# Tuning a minibinder against a DUF1013 protein

The target is a DUF1013 domain-containing protein from Alphaproteobacteria: MNYPYMPKSTALWLIENTALTFEQIADFCGLHELEVKNIADAETYKIQGLNPILNGQLTREDIEKCEADPSARLTLREEIVEAQQKQNKKGVGYTPKLHRQNRLGGILWILKNYPELSDGQIARLMRSTNPTVASIRNKTHKSYSLIQIQSPIVLGLVSESAVHDAVAKATKKK

The starting design is a 64-residue minibinder: SMREMIIQYIQVSIKVIKETARKIARLKKSGKDASELEEMLKKDLYNLPNEINFLKMVEEAERQ

Here is the predicted structure of the unmutated complex.
Amino acid sequence: MNYPYMPKSTALWLIENTALTFEQIADFCGLHELEVKNIADAETYKIQGLNPILNGQLTREDIEKCEADPSARLTLREEIVEAQQKQNKKGVGYTPKLHRQNRLGGILWILKNYPELSDGQIARLMRSTNPTVASIRNKTHKSYSLIQIQSPIVLGLVSESAVHDAVAKATKKK
Amino acid sequence: SMREMIIQYIQVSIKVIKETARKIARLKKSGKDASELEEMLKKDLYNLPNEINFLKMVEEAERQ
Repeated sequence: MNYPYMPKSTALWLIENTALTFEQIADFCGLHELEVKNIADAETYKIQGLNPILNGQLTREDIEKCEADPSARLTLREEIVEAQQKQNKKGVGYTPKLHRQNRLGGILWILKNYPELSDGQIARLMRSTNPTVASIRNKTHKSYSLIQIQSPIVLGLVSESAVHDAVAKATKKK
Repeated sequence: SMREMIIQYIQVSIKVIKETARKIARLKKSGKDASELEEMLKKDLYNLPNEINFLKMVEEAERQ
């Protein structure tokens, strides 16, 4: 069973920002309903809410579906499930090589999911360079075969709103 | 920052784990059922490695 990152912070955001039932929130977050009630009362925990839409863990559409139907259940996005499974299998600490792979993996993820973005836009979003982005797009990067695709939104490297703003500019200008 | 938010979450999670364990001990001394709290404690302990791994991923990403 896979649950969202920071499940209590995710639950807090959902309580404050949606019409989901406590049962729906508890089921998604892997929490007991009593825990959800305690979080809603804001008496026990000094935590910040985490917006799961911005982190790519849920979609607004899935939330709206569940708000309309109390028997419906939220689904954790497949990218998050895959990321958690990879972490559990490796059980590995961080290395300098892993740093570069995370940024390169984020660039590849954007290229796959938002092909309309220019190399310059992606370089700006990912704090990289046009030649690096171009090399990944053309599959000529020295380390291309080592790149593990990862959502940079989940890692906090870029916000979903920043990506969507860039997409809007790219489509509007063309 | 996302790093600071994760650190704060882990600190709170550790406090919750400690408080839950104390509540379990009190219930068992009183001969009362603690099974719901034991399930909550197991879930919190299960999730904690995910948050530590998430922190490492974010720290590595922020160094560049």

The binder's two helices lie across the target's Tyr5 to Ser9, His32 to Glu35 and Tyr45 to Leu50 stretches, and the end of helix 2 reaches toward the target's Tyr94 and Val154. All structures, and every rise or fall in binding, come from computation and have not been checked by experiment. Each round makes substitutions in the parent, the best design so far.

## Round 1: Y46R and E51R

What happens when two helix 2 residues become arginine? The result is a large predicted loss, and the parent stays. The binder's Tyr46 only grazes the target's Met1, while Glu51 packs on the target's Met6 and hydrogen-bonds to its backbone. The variant has no reliable bound pose. Reversing a charge near the target's Lys8 may be costly, but the two substitutions cannot be judged separately.

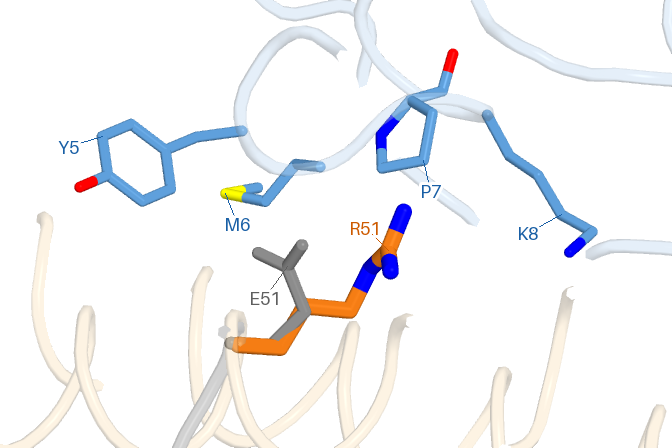
E51R overlaid on the parent's pose near target Met6 and Lys8, with the old side chain gray, the new one orange and target residues blue. Each close-up shows one of several predicted models, with close polar atoms joined by dashes; the text counts only contacts that most of the models share.

## Round 2: F54I

Can isoleucine stand in for phenylalanine in helix 2? The modelled interaction gets much weaker, so Phe54 stays. Its ring rests against the target's Tyr5, Met6 and Val154, whereas the Ile54 variant cannot be placed with confidence. A smaller, branched side chain probably fails to span these three residues.

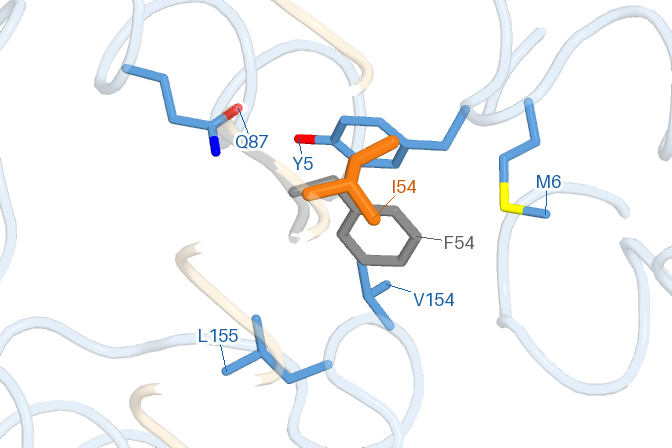
F54I overlaid on the parent's pose, with target Tyr5, Met6 and Val154.

## Round 3: E60V and A61I

How do valine and isoleucine fare near the end of helix 2? They bring a large predicted gain, and this design becomes the parent. Val60 packs on the target's Tyr94, as Glu60 did. Ala61 hardly reached the target's Leu157, but Ile61 contacts Tyr94, His99, Leu155 and Leu157. Farther away, the binder's Glu36 now meets the target's His32 and Leu34, and its Lys43 meets Leu31. Filling a largely hydrophobic patch is a plausible cause, though this round isolates neither substitution.

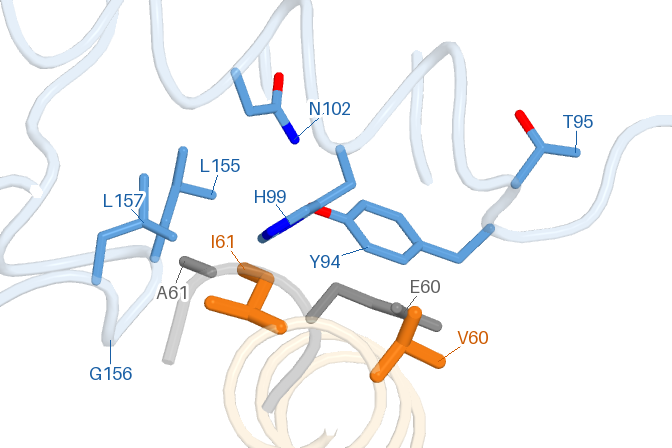
A61I and E60V with target Tyr94, His99, Leu155 and Leu157.

## Round 4: E62T

What does threonine do at the next position along? It is predicted to strengthen binding and is carried forward. Old and new side chains alike only brush the target's Gly156, but the backbone of the binder's Ile61 gains a hydrogen bond to the target's His99. The benefit may be indirect, through the way the helix end settles.

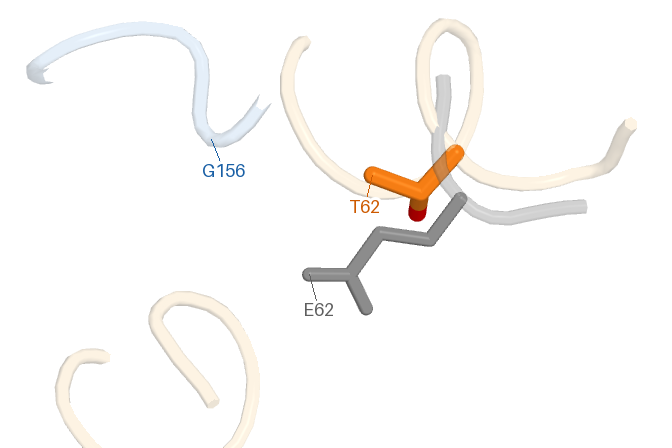
E62T beside target Gly156.

## Round 5: M5A

What follows from shortening a helix 1 methionine to alanine? The design is far less likely to bind, by the model, and is set aside. The binder's Met5 lies against the target's Met6, Gln48 and Leu50, and with Ala5 no dependable pose emerges. A lone methyl group presumably leaves that space unfilled.

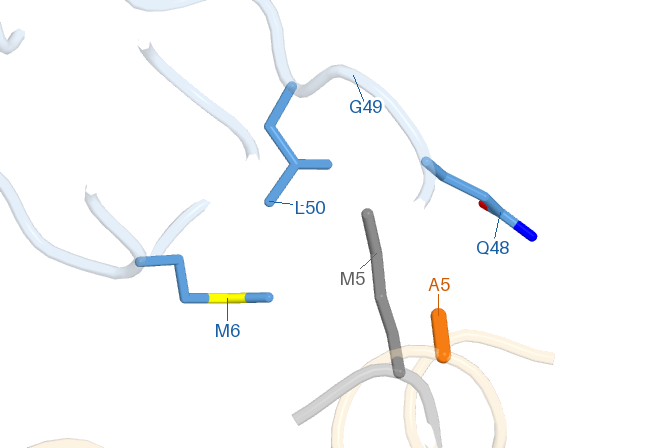
M5A with target Met6, Gln48 and Leu50.

## Round 6: V60Y

How does an aromatic ring do at position 60? Predicted binding is about the same, so Val60 remains. Valine packs on the target's Val92 and Tyr94. Tyrosine packs on Tyr94 and Thr95 and hydrogen-bonds to the Tyr94 backbone, while the bond from the binder's Ile61 to the target's His99 disappears. These changes may offset each other.

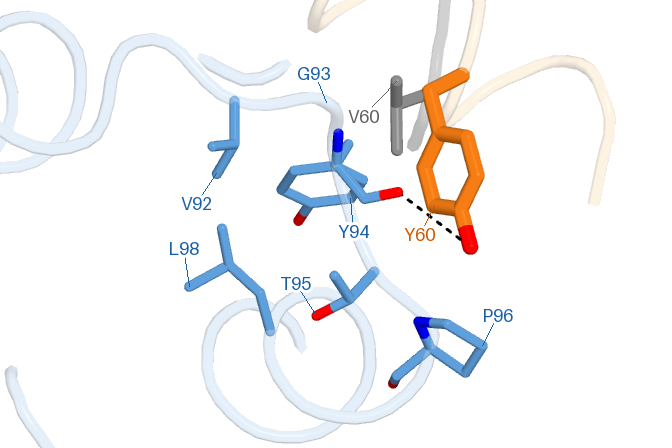
V60Y with target Val92, Tyr94 and Thr95.

## Round 7: V16I and E51V

What comes of a branched hydrophobic substitution in each helix? The pair is predicted to weaken binding sharply and is dropped. The binder's Val16 touches the target's Tyr45, and Glu51 packs on the target's Met6 and Pro7 while bonding to the Met6 backbone. The variant lacks a trustworthy pose. Valine cannot make that side-chain hydrogen bond, and round 1 also replaced Glu51, but crowding by Ile16 cannot be excluded.

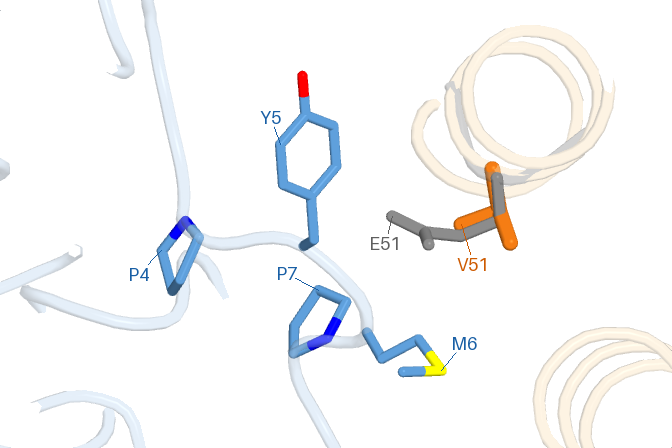
E51V overlaid on the parent's pose, with target Met6 and Pro7.

## Round 8: N47Y

What if a helix 2 asparagine becomes tyrosine? The modelled interaction gets weaker, and Asn47 is retained. Both residues hydrogen-bond to the backbone of the target's Gly30, but tyrosine trades packing on Pro7 for packing on Tyr3 and Gly30. The binder's Tyr9 also loses the target's Pro7, and Glu51 loses its contacts with Met6. The bulky ring seems to unsettle the surrounding fit.

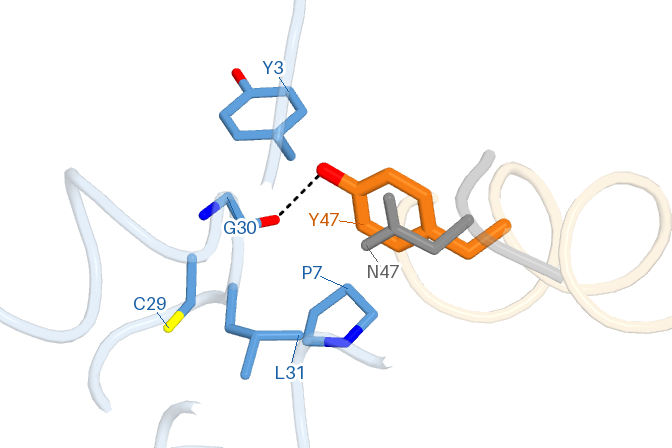
N47Y with target Tyr3, Pro7 and Gly30.

## Round 9: V60K

How does a positive charge fare at position 60? There is a predicted loss, so the parent is unchanged. Lys60 hydrogen-bonds to the backbone of the target's Val92 but gives up valine's packing on Val92 and Tyr94. The bond between the binder's Ile61 and the target's His99 goes too. Since V60Y lost that bond at no evident cost, leaving Tyr94 is the likelier explanation.

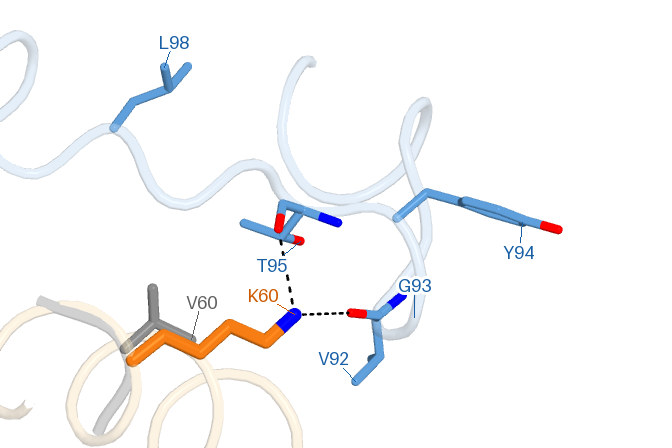
V60K with target Val92 and Tyr94.

## Round 10: V60E

What does restoring the original glutamate do? The modelled interaction holds roughly steady, and valine stays. Glu60 no longer packs on the target's Val92, but it rests on Tyr94 and hydrogen-bonds to that residue's backbone. With Thr62 present, valine thus offers no clear advantage, which points to Ile61 as the main source of the predicted gain in round 3.

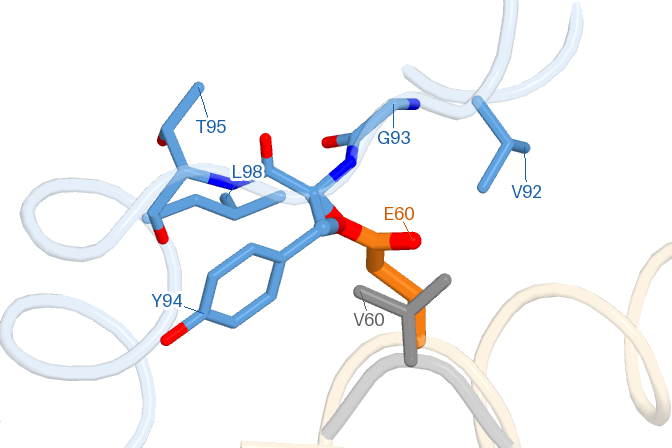
V60E with target Val92 and Tyr94.

## Round 11: Y9E

What happens when a helix 1 tyrosine becomes glutamate? The design is more likely to bind, by the model, and takes over as parent. Like Tyr9, Glu9 packs on the target's Met6, Pro7 and Lys8 and bonds to the Lys8 backbone. In place of packing on the target's Ser9, it hydrogen-bonds to both that residue's backbone and its side chain. A carboxylate probably suits this cluster of hydrogen-bond donors better than a phenol does.

Elsewhere, the binder's Glu51 swaps its contacts with the target's Met6 for a salt bridge to Lys8, and the binder's Met2 packs on the target's Leu50.

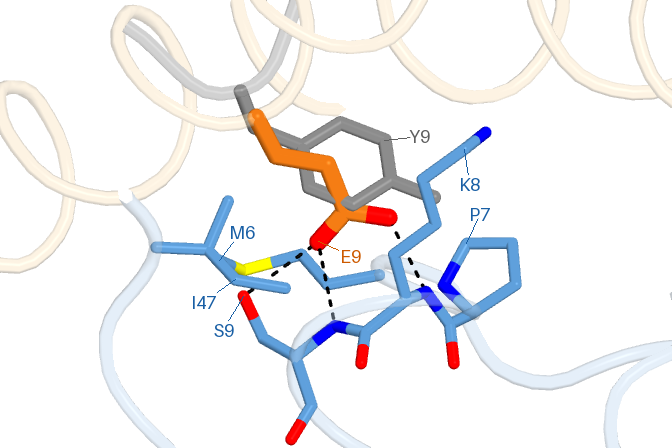
Y9E with target Met6, Pro7, Lys8 and Ser9.

## Round 12: E36Q

What is the effect of turning a helix 2 glutamate into its amide? Predicted binding hardly moves, and Glu36 is kept. Both side chains pack on the target's His32 and Leu34, suggesting that this contact does not depend on charge.

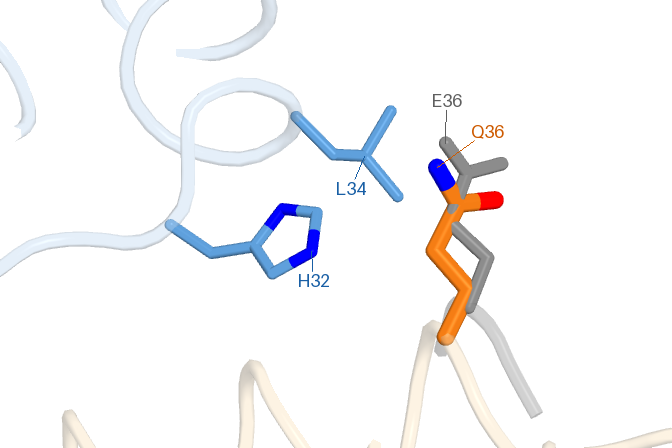
E36Q with target His32 and Leu34.

## Round 13: D44H

Can histidine replace aspartate in helix 2? The predicted loss is large, so Asp44 remains. The aspartate forms a salt bridge with the target's Lys8, despite lying near the like-charged Glu35. His44 hydrogen-bonds to both and packs on Glu35. The binder's Met5 and Val12 gain packing on the target's Met6 and Lys8 respectively, while Glu51 loses Pro7. The salt bridge appears to be worth more than these new contacts and any relief from repulsion.

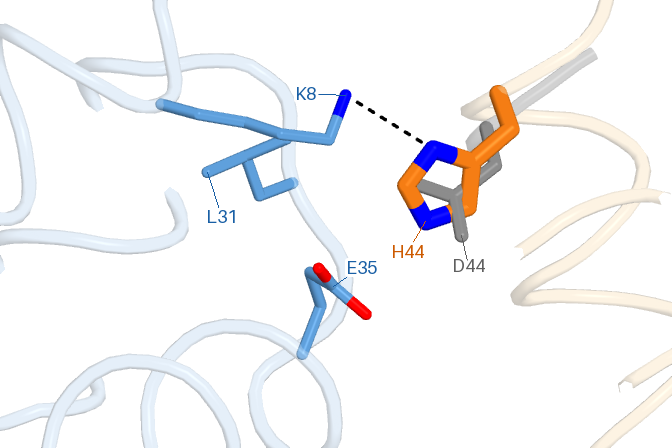
D44H with target Lys8 and Glu35.

## Round 14: Q8I

How does isoleucine compare with glutamine in helix 1? The model shows essentially no change in binding, and Gln8 stays. In the parent, it only skims the target's Lys46, Ile47 and Gln48. Ile8 does pack on Ile47, but that added hydrophobic contact seems to contribute little.

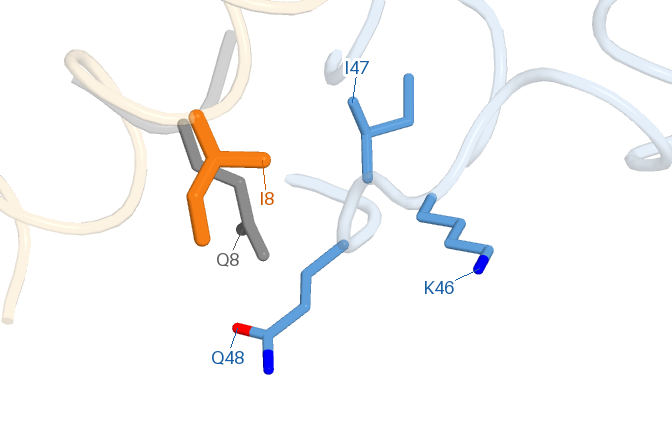
Q8I with target Lys46, Ile47 and Gln48.

## Round 15: I6A

What follows from shortening a helix 1 isoleucine to alanine? Modelled binding stays about level, and the parent stands. The binder's Ile6 packs on the target's Met6, which Ala6 scarcely reaches. Unlike the neighbouring Met5, this side chain appears dispensable.

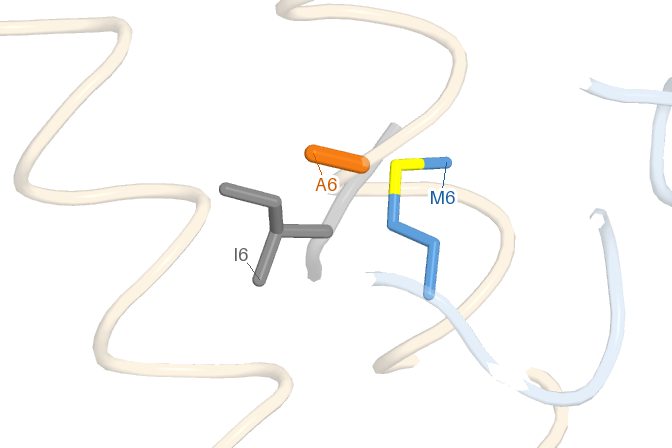
I6A beside target Met6.

## Round 16: I6A and R26K

What if that alanine is paired with a lysine later in helix 1? The pair is predicted to bind much as the parent does, and neither substitution is adopted. Ala6 again has little contact with the target's Met6, and neither arginine nor lysine at position 26 touches the target consistently. The binder's Ile61 loses its packing on the target's Tyr94 at no apparent cost.

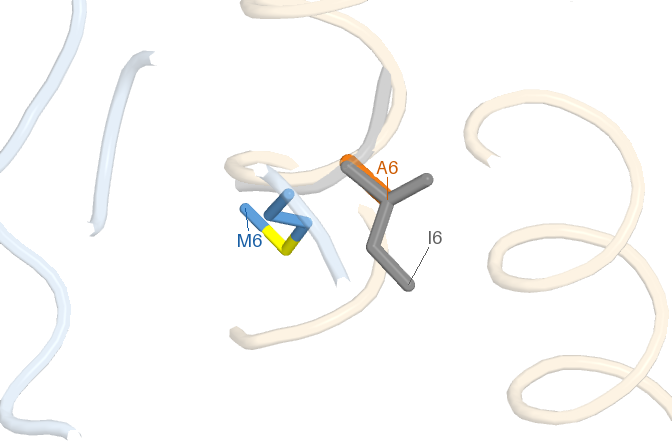
I6A beside target Met6, in the variant from round 16.

## The final design

The best design overall carries Y9E, E60V, A61I and E62T: SMREMIIQEIQVSIKVIKETARKIARLKKSGKDASELEEMLKKDLYNLPNEINFLKMVEVITRQ

It shows a large predicted gain over the start, and its interface is modelled with confidence.

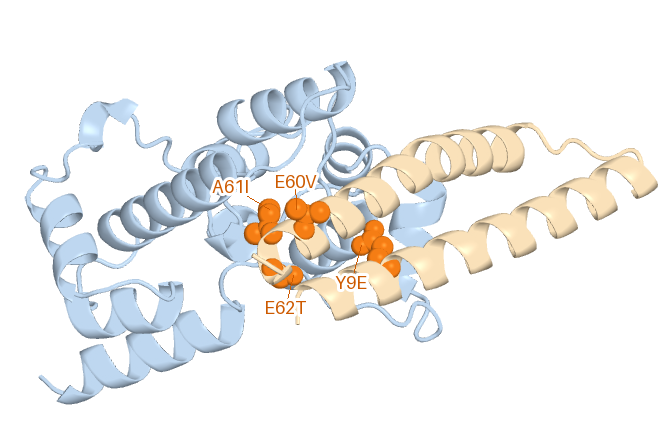
The whole final complex, with the target pale blue, the binder pale orange and side chains that differ from the start as orange spheres.

## What this target wants from a binder

The predictions favor substantial hydrophobic side chains at three binder positions: Met5 against the target's Gln48 and Leu50, Phe54 against Tyr5, Met6 and Val154, and probably Ile61 against Leu155 and Leu157. Avoid shrinking the first two.

Around the target's Lys8 and Ser9, they favor acidic binder residues. Glu9 supplies hydrogen bonds, while Asp44 and Glu51 form salt bridges, although Glu51 was never changed alone. Avoid histidine at position 44. Nearby, the compact Asn47 is preferred to tyrosine.

At the end of helix 2, threonine is favored over glutamate at position 62. Position 60 accepts valine, tyrosine or glutamate, which all pack on the target's Tyr94, but lysine is best avoided. Binder positions 6, 8, 26 and 36 tolerate the substitutions tried, so an added contact does not by itself mean a predicted gain.